# Design review: a minibinder for bacterial thioredoxin

The target is bacterial thioredoxin.

Target sequence: MSDKIANLTNDTFKSTISSATPTLVDFWAPWCGPCKAIAPILEELATELDGKVKITKVNVDDNDAISAEYGIRAIPTMLLFKGGQLVEQFVGMQPKASLKEKLLAKI

Starting binder: DEEEKAKAIRIDNLASELQFRVRRRLKREGLDRPEEIDAAFRELYRDVRELAKRGLQREVIALLRELIAAQ

The predicted pose of the binder on its target:
Amino acid sequence: MSDKIANLTNDTFKSTISSATPTLVDFWAPWCGPCKAIAPILEELATELDGKVKITKVNVDDNDAISAEYGIRAIPTMLLFKGGQLVEQFVGMQPKASLKEKLLAKI
Amino acid sequence: DEEEKAKAIRIDNLASELQFRVRRRLKREGLDRPEEIDAAFRELYRDVRELAKRGLQREVIALLRELIAAQ
């Protein structure tokens, strides 16, 4: 469990994505193999992009309403928010270099 | 090689998508039995990876896409 990656729930999601700091939200589940494979990549990026992008996650088994609101149809899916607005979506497993490059281009 | 690695990643992503959609559909219908569904998908993951090792990656990808479309 990483101190740098916050687990968002129905109660904390809206306030977190409304932050001035761009926020990446990883939609995942414990049974999802590709979700587990990307987790160490996200841990590395949380350290490398500290202060520039806030990396968070939502467990879809526990937070159905958030997943439904954003039309999540597959996991992992990562949504990038700036000031409460969805500005980018990443569906499926992502290579670290590609994900980092795309995040930096959007912040 | 790089093409085979990309197909393996696609297979894993498709299998995860199928599991997500099956879980959501069955939950919506009141038939959610997460332990049984997850166990069946662990077997599916093993089987699709074995078929991929036997050179059937394209066929596995097509099958998973069909199953996803049926959800």
């Amino acid at each position: 469990m990483s101190d740098k990656i916050a687990n968002l729930t129905n109660d904390t999601f809206k306030s977190t994505i409304s932050s001035a700091t761009p926020t990446l939200v990883d939609f995942w589940a414990p049974w999802c193999g590709p979700c587990k494979a990307i987790a160490p990549i996200l841990e590395e990026l949380a350290t490398e992009l500290d202060g520039k992008v806030k990396i968070t996650k939502v467990n879809v088994d526990d937070n159905d309403a958030i997943s439904a609101e954003y039309g999540i149809r597959a996991i992992p899916t990562m949504l990038l928010f700036k000031g409460g607005q969805l500005v980018e979506q990443f569906v499926g497993m992502q290579p670290k270099a590609s994900l980092k490059e795309k995040l930096l281009a959007k912040i | 090689d790089e093409e085979e690695k990309a197909k393996a990643i696609r297979i894993d992503n498709l299998a995860s998508e199928l599991q997500f959609r099956v879980r959501r559909r069955l939950k919506r219908e009141g038939l959610d039995r997460p332990e049984e569904i997850d166990a069946a998908f662990r077997e599916l993951y093993r089987d699709v990876r074995e078929l991929a090792k036997r050179g059937l990656q394209r066929e596995v990808i097509a099958l998973l896409r069909e199953l996803i479309a049926a959800q």

All structures and binding changes here are computed predictions, not laboratory measurements.

## 1. Mutant p.Ile9Arg, p.Asn13Leu, p.Lys27Pro, p.Tyr45Gln

On the binder's first helix, Ile9 rests against target Met93, Asn13 grazes target Pro34, Gly92 and Met93, and Lys27 forms a salt bridge with target Asp64. Binder Tyr45, on the second helix, has no lasting contact.

The swaps are predicted to be strongly affinity-reducing, and no reliable binding pose emerges. Proline both removes the salt bridge and disrupts helical hydrogen bonding, making it a plausible cause. The starting binder remains the parent sequence, the best design so far.

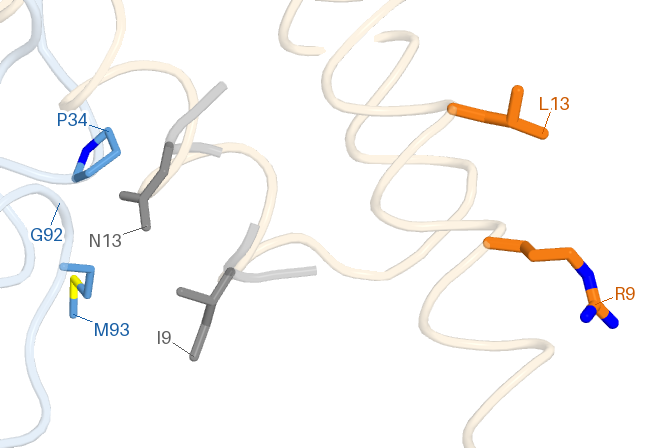
Swaps p.Asn13Leu and p.Ile9Arg on the parent pose near target Pro34, Gly92 and Met93, with old side chains gray, new ones orange and target residues blue. In every panel, a dashed line is a polar contact in that particular model; the description keeps to bonds found in a majority of the models.

## 2. Mutant p.Asp12Trp, p.Arg21Leu, p.Arg24Pro, p.Tyr45Phe

Binder Asp12 brushes target Pro34, while Arg21 and Arg24 hydrogen-bond to the backbones of target Arg73 and Ile72, respectively. Tyr45 has no stable partner.

With these swaps, the binder is predicted to bind less tightly. Its placement is uncertain, perhaps because two hydrogen-bond donors are lost and proline strains the binding helix.

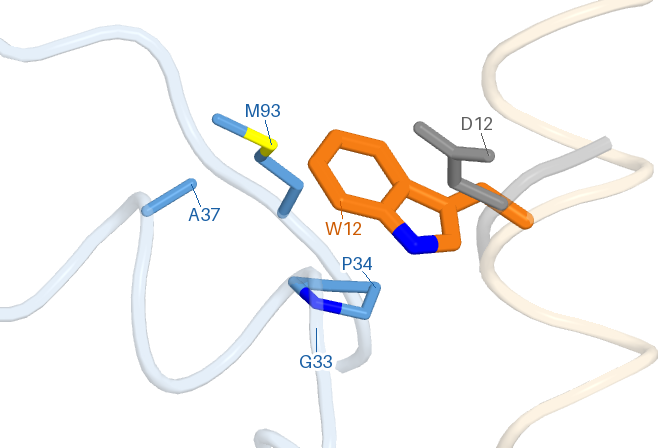
Swap p.Asp12Trp near target Gly33, Pro34, Ala37 and Met93.

## 3. Mutant p.Asn13Asp, p.Ser16Ala, p.Asp38Ala, p.Val48Lys

Binder Ser16 sits against target Pro34 and hydrogen-bonds to the target's Ile75 backbone, and Asp38 touches target Trp31. Asn13 makes only glancing contacts, and Val48 no steady ones.

The predicted change in binding is a large decrease, with no settled pose. Losing the serine hydroxyl could matter, as could placing a charge at position 48, which may support the fold.

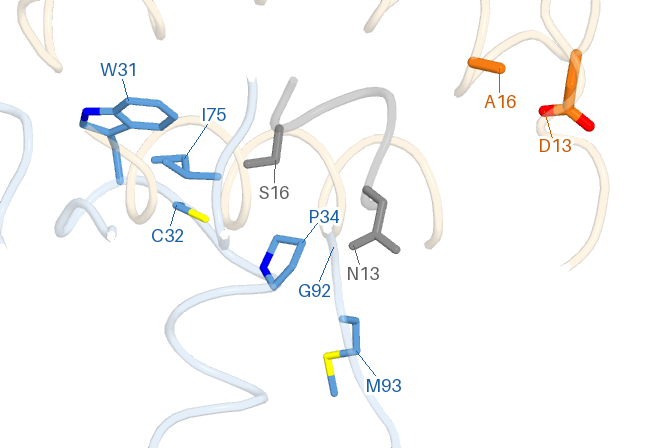
Swaps p.Ser16Ala and p.Asn13Asp on the parent pose near target Pro34, Ile75 and Met93.

## 4. Mutant p.Arg21Ala, p.Asp38Glu

Binder Arg21 bonds to the backbone of target Arg73, despite their like charges. Asp38 lies against target Trp31.

The predicted binding outlook is negative, and the complex is poorly defined. Arg21's hydrogen bond may outweigh the repulsion, although the longer acid at 38 could also be responsible.

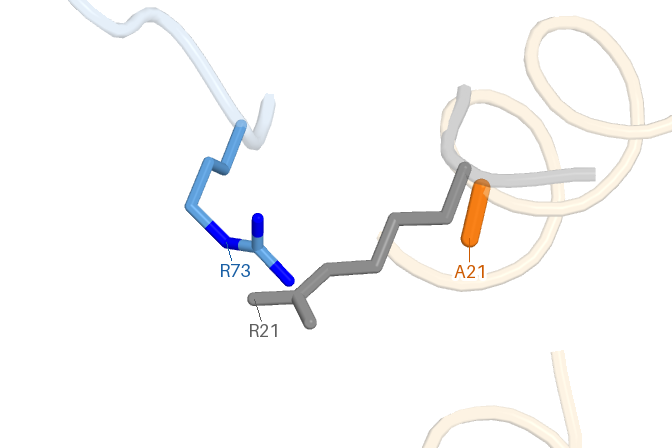
Swap p.Arg21Ala beside target Arg73.

## 5. Mutant p.Ile9Met, p.Asn13Asp

Binder Ile9 contacts target Met93, and Asn13 only skims target Pro34, Gly92 and Met93.

Introducing the pair raises the predicted affinity, and this mutant becomes the parent sequence. Met9 keeps the nonpolar contact, while Asp13 settles against target Gly92 and Met93 and hydrogen-bonds to the latter's backbone. A carboxylate accepts hydrogen bonds well, which may explain the gain, though neither swap is tested alone.

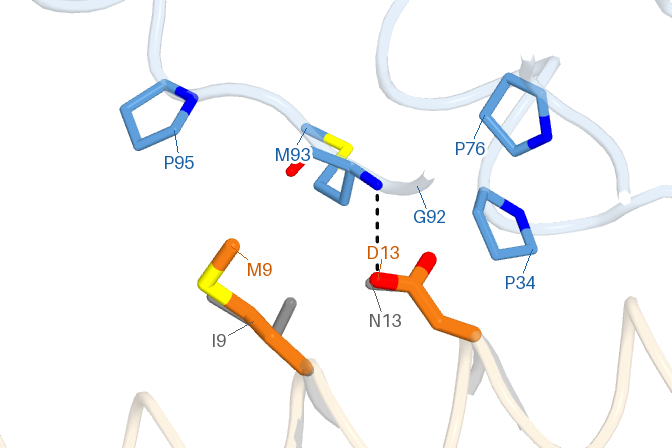
Swaps p.Asn13Asp and p.Ile9Met near target Pro34, Gly92 and Met93.

## 6. Mutant p.Gln19Ser, p.Tyr45Phe

Binder Gln19 leans on target Trp31, while Tyr45 has no consistent target contact.

After these swaps, the binder is expected to hold on far more loosely than the parent sequence does, and it finds no dependable pose. One swap shortens a contacting side chain and the other removes a hydroxyl, but the contacts do not show which matters.

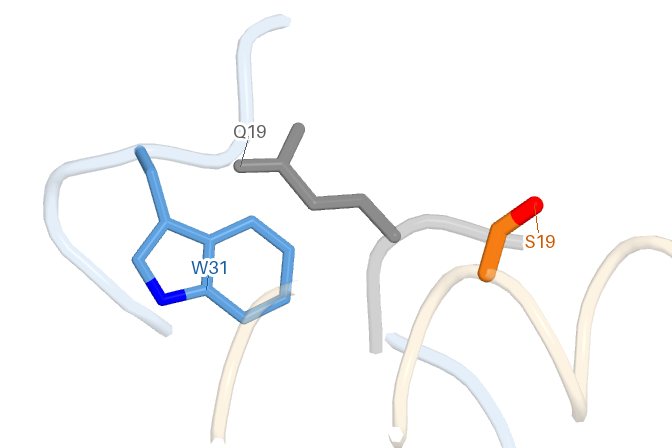
Swap p.Gln19Ser beside target Trp31.

## 7. Mutant p.Asp13Ser, p.Glu17Ala, p.Arg23Gln, p.Arg24Asn

Binder Asp13 and Arg24 bond to the backbones of target Met93 and Ile72. Glu17 touches target Ala74, and Arg23 touches target Trp31.

The set is computed to be strongly affinity-reducing, leaving no credible pose. Shortening four interface side chains together probably removes too much contact.

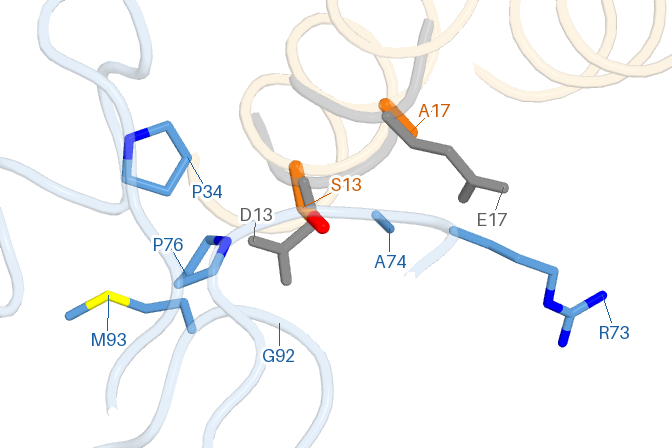
Swaps p.Asp13Ser and p.Glu17Ala on the parent pose near target Ala74, Gly92 and Met93.

## 8. Mutant p.Asp12Gly, p.Ala40Val, p.Asp47Glu, p.Gln71Val

Binder Asp12 now rests on target Pro34. Ala40 and Asp47, in the second helix, and the terminal Gln71 make no lasting contact.

With these swaps, the binder appears in the prediction to bind more tightly, so all four enter the parent sequence. Gly12 only brushes target Pro34, and the others still have no stable partner. Removing a charge beside the nonpolar proline may help, but no new contact explains the gain.

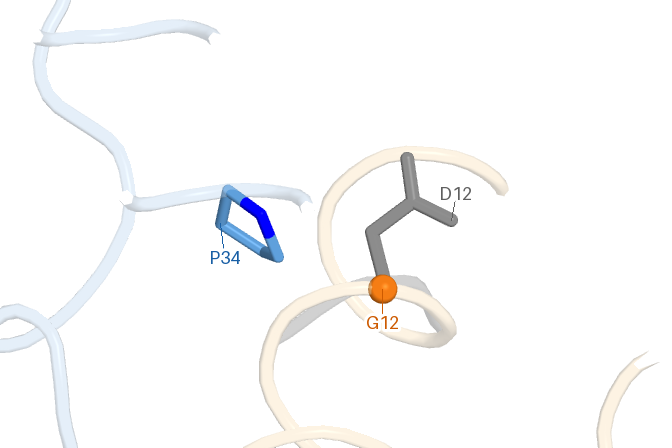
Swap p.Asp12Gly beside target Pro34.

## 9. Mutant p.Lys5Arg, p.Val48Pro, p.Val60Thr, p.Leu63Ala

These binder positions span all three helices, and none steadily touches the target.

The computed change in binding is a steep decrease, with no trustworthy pose. The fold is the likely casualty, since proline interrupts the second helix and the third loses hydrophobic character.

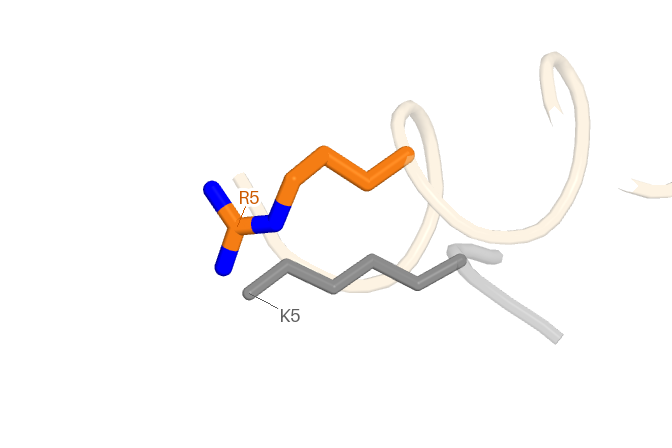
Swap p.Lys5Arg, with no target residue close enough to draw.

## 10. Mutant p.Ala6Arg, p.Arg10Glu, p.Asp13Asn, p.Glu17Met

Binder Asp13 contacts target Gly92 and Met93, and Glu17 meets target Ala74. Ala6 and Arg10 have no regular partners.

The modelled binding outlook is strongly negative. Yet Asn13 and Met17 keep the old contacts, including the backbone bond, and binder Arg23 gains a salt bridge with target Asp61. Contacts do not explain the loss, though the missing negative charges at 13 and 17 might contribute.

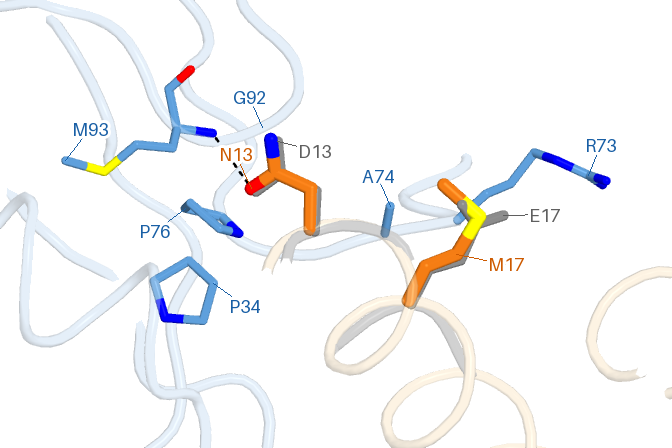
Swaps p.Asp13Asn and p.Glu17Met near target Arg73, Ala74, Gly92 and Met93.

## 11. Mutant p.Phe20Asp, p.Tyr45Phe

Binder Phe20 nestles among target Trp31, Val60, Ile72, Arg73, Ala74 and Ile75. Tyr45 grazes target Trp31.

Introducing these swaps sharply lowers the predicted affinity and leaves the pose unresolved. Burying a charge in this largely nonpolar site is probably costly, although p.Tyr45Phe also appears in two earlier weaker mutants.

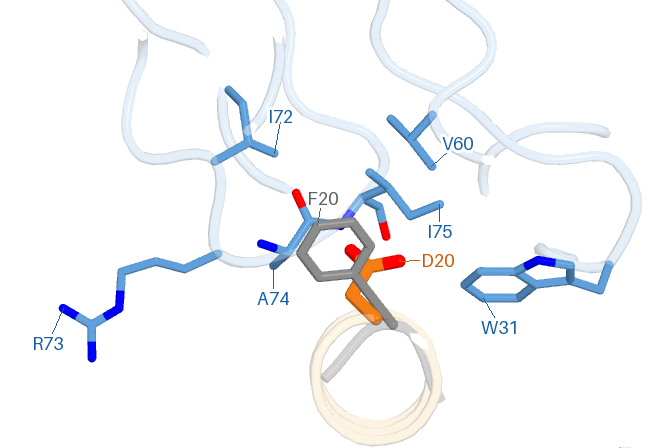
Swap p.Phe20Asp on the parent pose among target Trp31, Val60, Ile72 and Ile75.

## 12. Mutant p.Met9Val, p.Gln19Ser, p.Arg24Ala, p.Ala52Leu

Binder Met9 touches target Met93, Gln19 touches target Trp31, and Arg24 bonds to the target's Ile72 backbone. Ala52 has no steady contact.

After these swaps, the binder is predicted to hold on more tightly than the parent sequence does, and replaces it. Val9 and Ser19 keep the same partners, while Ala24 and Leu52 have none, so the source of the gain is unclear. Arg24's bond seems dispensable here. Ser19's acceptance also shifts suspicion in mutant 6 toward p.Tyr45Phe, although the backgrounds differ.

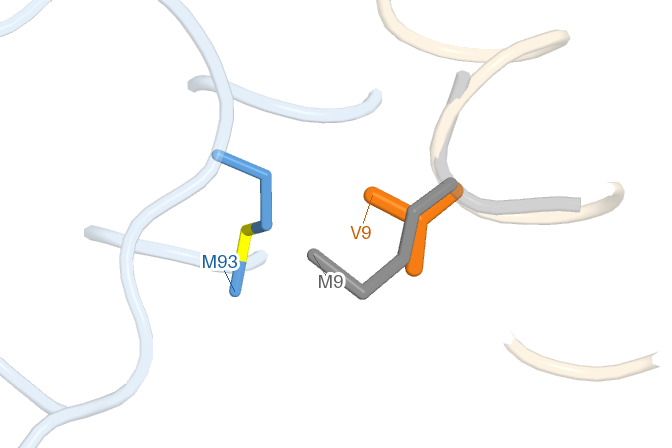
Swap p.Met9Val beside target Met93.

## 13. Mutant p.Ser19Met, p.Phe20His, p.Arg23Gln, p.Lys27Leu

Binder Ser19, Phe20 and Arg23 all touch target Trp31, with Phe20 also filling the adjoining site. Lys27 now bonds to the backbone of target Asp61 and rests against target Asp64.

The combination is predicted to be strongly affinity-reducing, with no convincing pose. Histidine may be too polar to replace Phe20, and leucine cannot make Lys27's hydrogen bond.

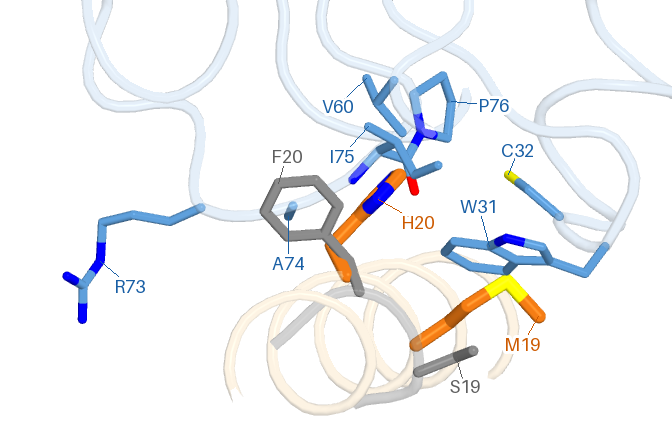
Swaps p.Phe20His and p.Ser19Met on the parent pose near target Trp31, Val60 and Ile75.

## 14. Mutant p.Gly12Leu, p.Asp13Tyr, p.Ser19Ile, p.Arg21Ser

Binder Gly12 skims target Pro34, and Ser19 touches target Trp31. Asp13 and Arg21 bond to the backbones of target Met93 and Arg73.

With these swaps, the binder is expected to bind far less tightly, and its pose shifts. Leu12 meets target Pro34, Ile19 stays on target Trp31, and Tyr13 spreads over target Ala74, Ile75, Pro76, Val91 and Gly92, but both backbone bonds disappear. Binder Ser16 moves from target Pro34 to Trp31, Tyr45 reaches target Pro34, and Glu17 leaves target Ala74. The added bulk probably pushes the helix out of position.

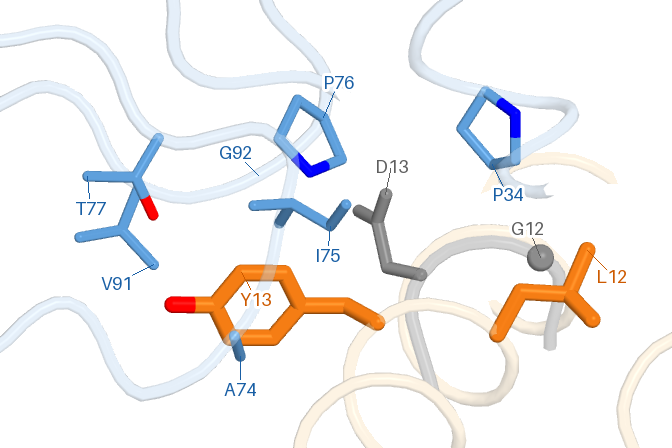
Swaps p.Asp13Tyr and p.Gly12Leu near target Pro34, Ile75, Pro76 and Val91.

## 15. Mutant p.Gly12Asp, p.Phe20Trp

Binder Gly12 lightly touches target Pro34, and Phe20 occupies the site between target Trp31 and Ile75.

The predicted change in binding is a large decrease, and no clear pose survives. Asp12 is compatible with a defined pose in earlier parents, so an oversized indole ring at 20 is the likelier cause.

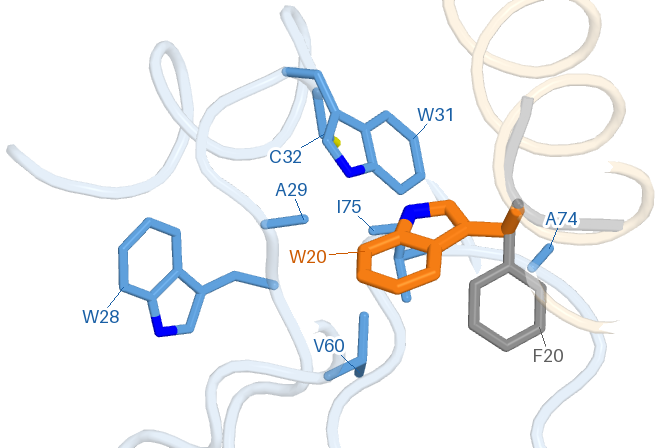
Swap p.Phe20Trp on the parent pose near target Trp31, Cys32, Val60 and Ile75.

## 16. Mutant p.Glu43Arg, p.Val48Arg

Binder Glu43 and Val48 lie on the second helix, without sustained target contact.

The computed binding outlook is strongly negative. The pose shifts, although neither arginine steadily engages the target. The effect may be indirect, with Arg48 disturbing how the binder's helices pack.

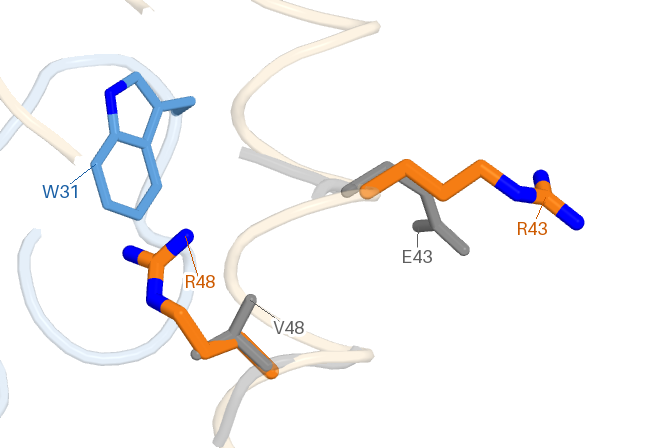
Swaps p.Val48Arg and p.Glu43Arg with target Trp31, the parent binder overlaid on the new pose.

## 17. Mutant p.Asp13Asn, p.Arg21His, p.Lys27Arg, p.Tyr45Leu

Binder Asp13, Arg21 and Lys27 bond to the backbones of target Met93, Arg73 and Asp61, respectively. Tyr45 brushes target Trp31.

Introducing these swaps greatly lowers the predicted affinity, and the binder cannot be placed reliably. The three polar replacements can still form hydrogen bonds, but their altered charge or reach may not suit these partners. Losing Tyr45 could also contribute.

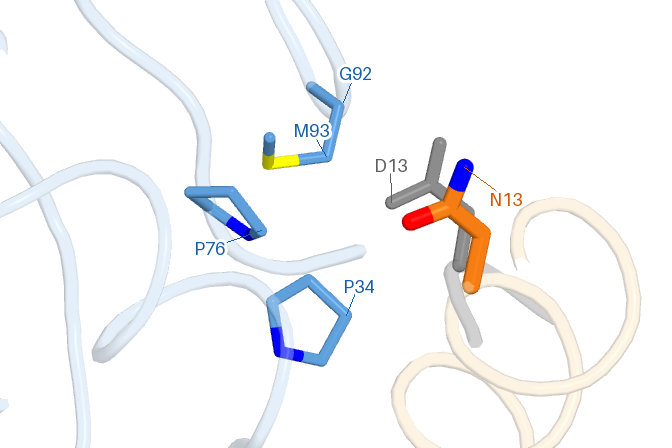
Swap p.Asp13Asn near target Pro34, Gly92 and Met93.

## 18. Mutant p.Asp13Glu, p.Glu17Lys, p.Arg21Asn, p.Arg23Lys

Binder Asp13 and Arg21 bond to target Met93 and Arg73, while Glu17 and Arg23 rest on target Ala74 and Trp31.

After these swaps, the binder is modelled to hold on much more loosely than the parent sequence does, without a well-defined pose. Glu13 may be too long and Asn21 too short for the backbone bonds, and Lys17 could be repelled by target Arg73.

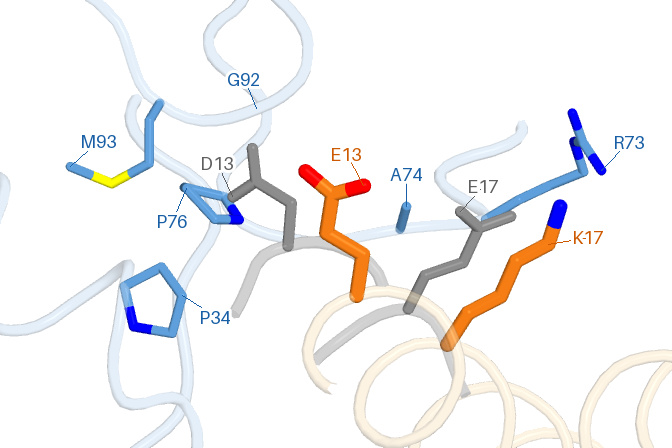
Swaps p.Asp13Glu and p.Glu17Lys near target Arg73, Ala74, Gly92 and Met93.

## The best design and what thioredoxin wants

Mutant 12 is the best design, building on mutants 5 and 8. Its interface is confidently modelled, and its predicted binding is far better than the starting binder's.

Final binder: DEEEKAKAVRIGDLASELSFRVRARLKREGLDRPEEIDAVFRELYREVRELLKRGLQREVIALLRELIAAV

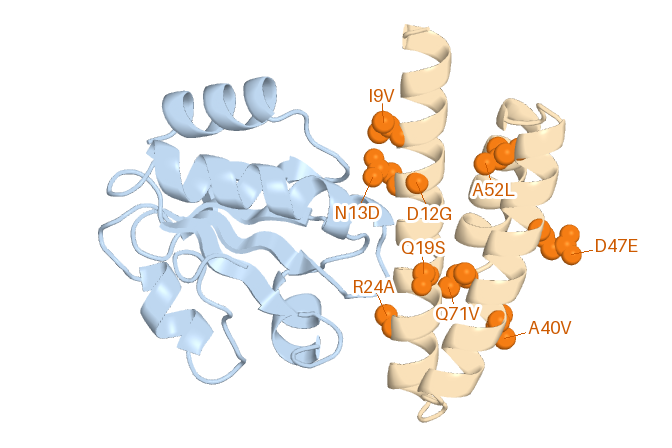
The final complex, with the target pale blue, the binder pale orange and side chains that differ from the start as orange spheres.

The predictions favor an unbroken first helix lying across the target's loops, though every mutant combines swaps, so individual preferences are inferences. Binder Phe20 makes the broadest contact, with target Trp31, Val60 and Ile72 through Ile75. Mutants with a charged, polar or larger residue there all fare much worse.

Around it, the predictions favor polar side chains that reach the target's backbone: binder Asp13 to Met93, Ser16 to Ile75, Arg21 to Arg73 and Lys27 to Asp61. They also favor a nonpolar residue at binder position 9 against target Met93, glycine at 12 beside target Pro34, Glu17 on target Ala74 and Arg23 on target Trp31. Small residues suffice at binder positions 19 and 24.

The changes to avoid, on these predictions, are prolines within helices, bulk at binder positions 12 and 13, and replacement of binder Tyr45 or Val48, which accompanies weaker computed binding every time despite their scant contact with the target.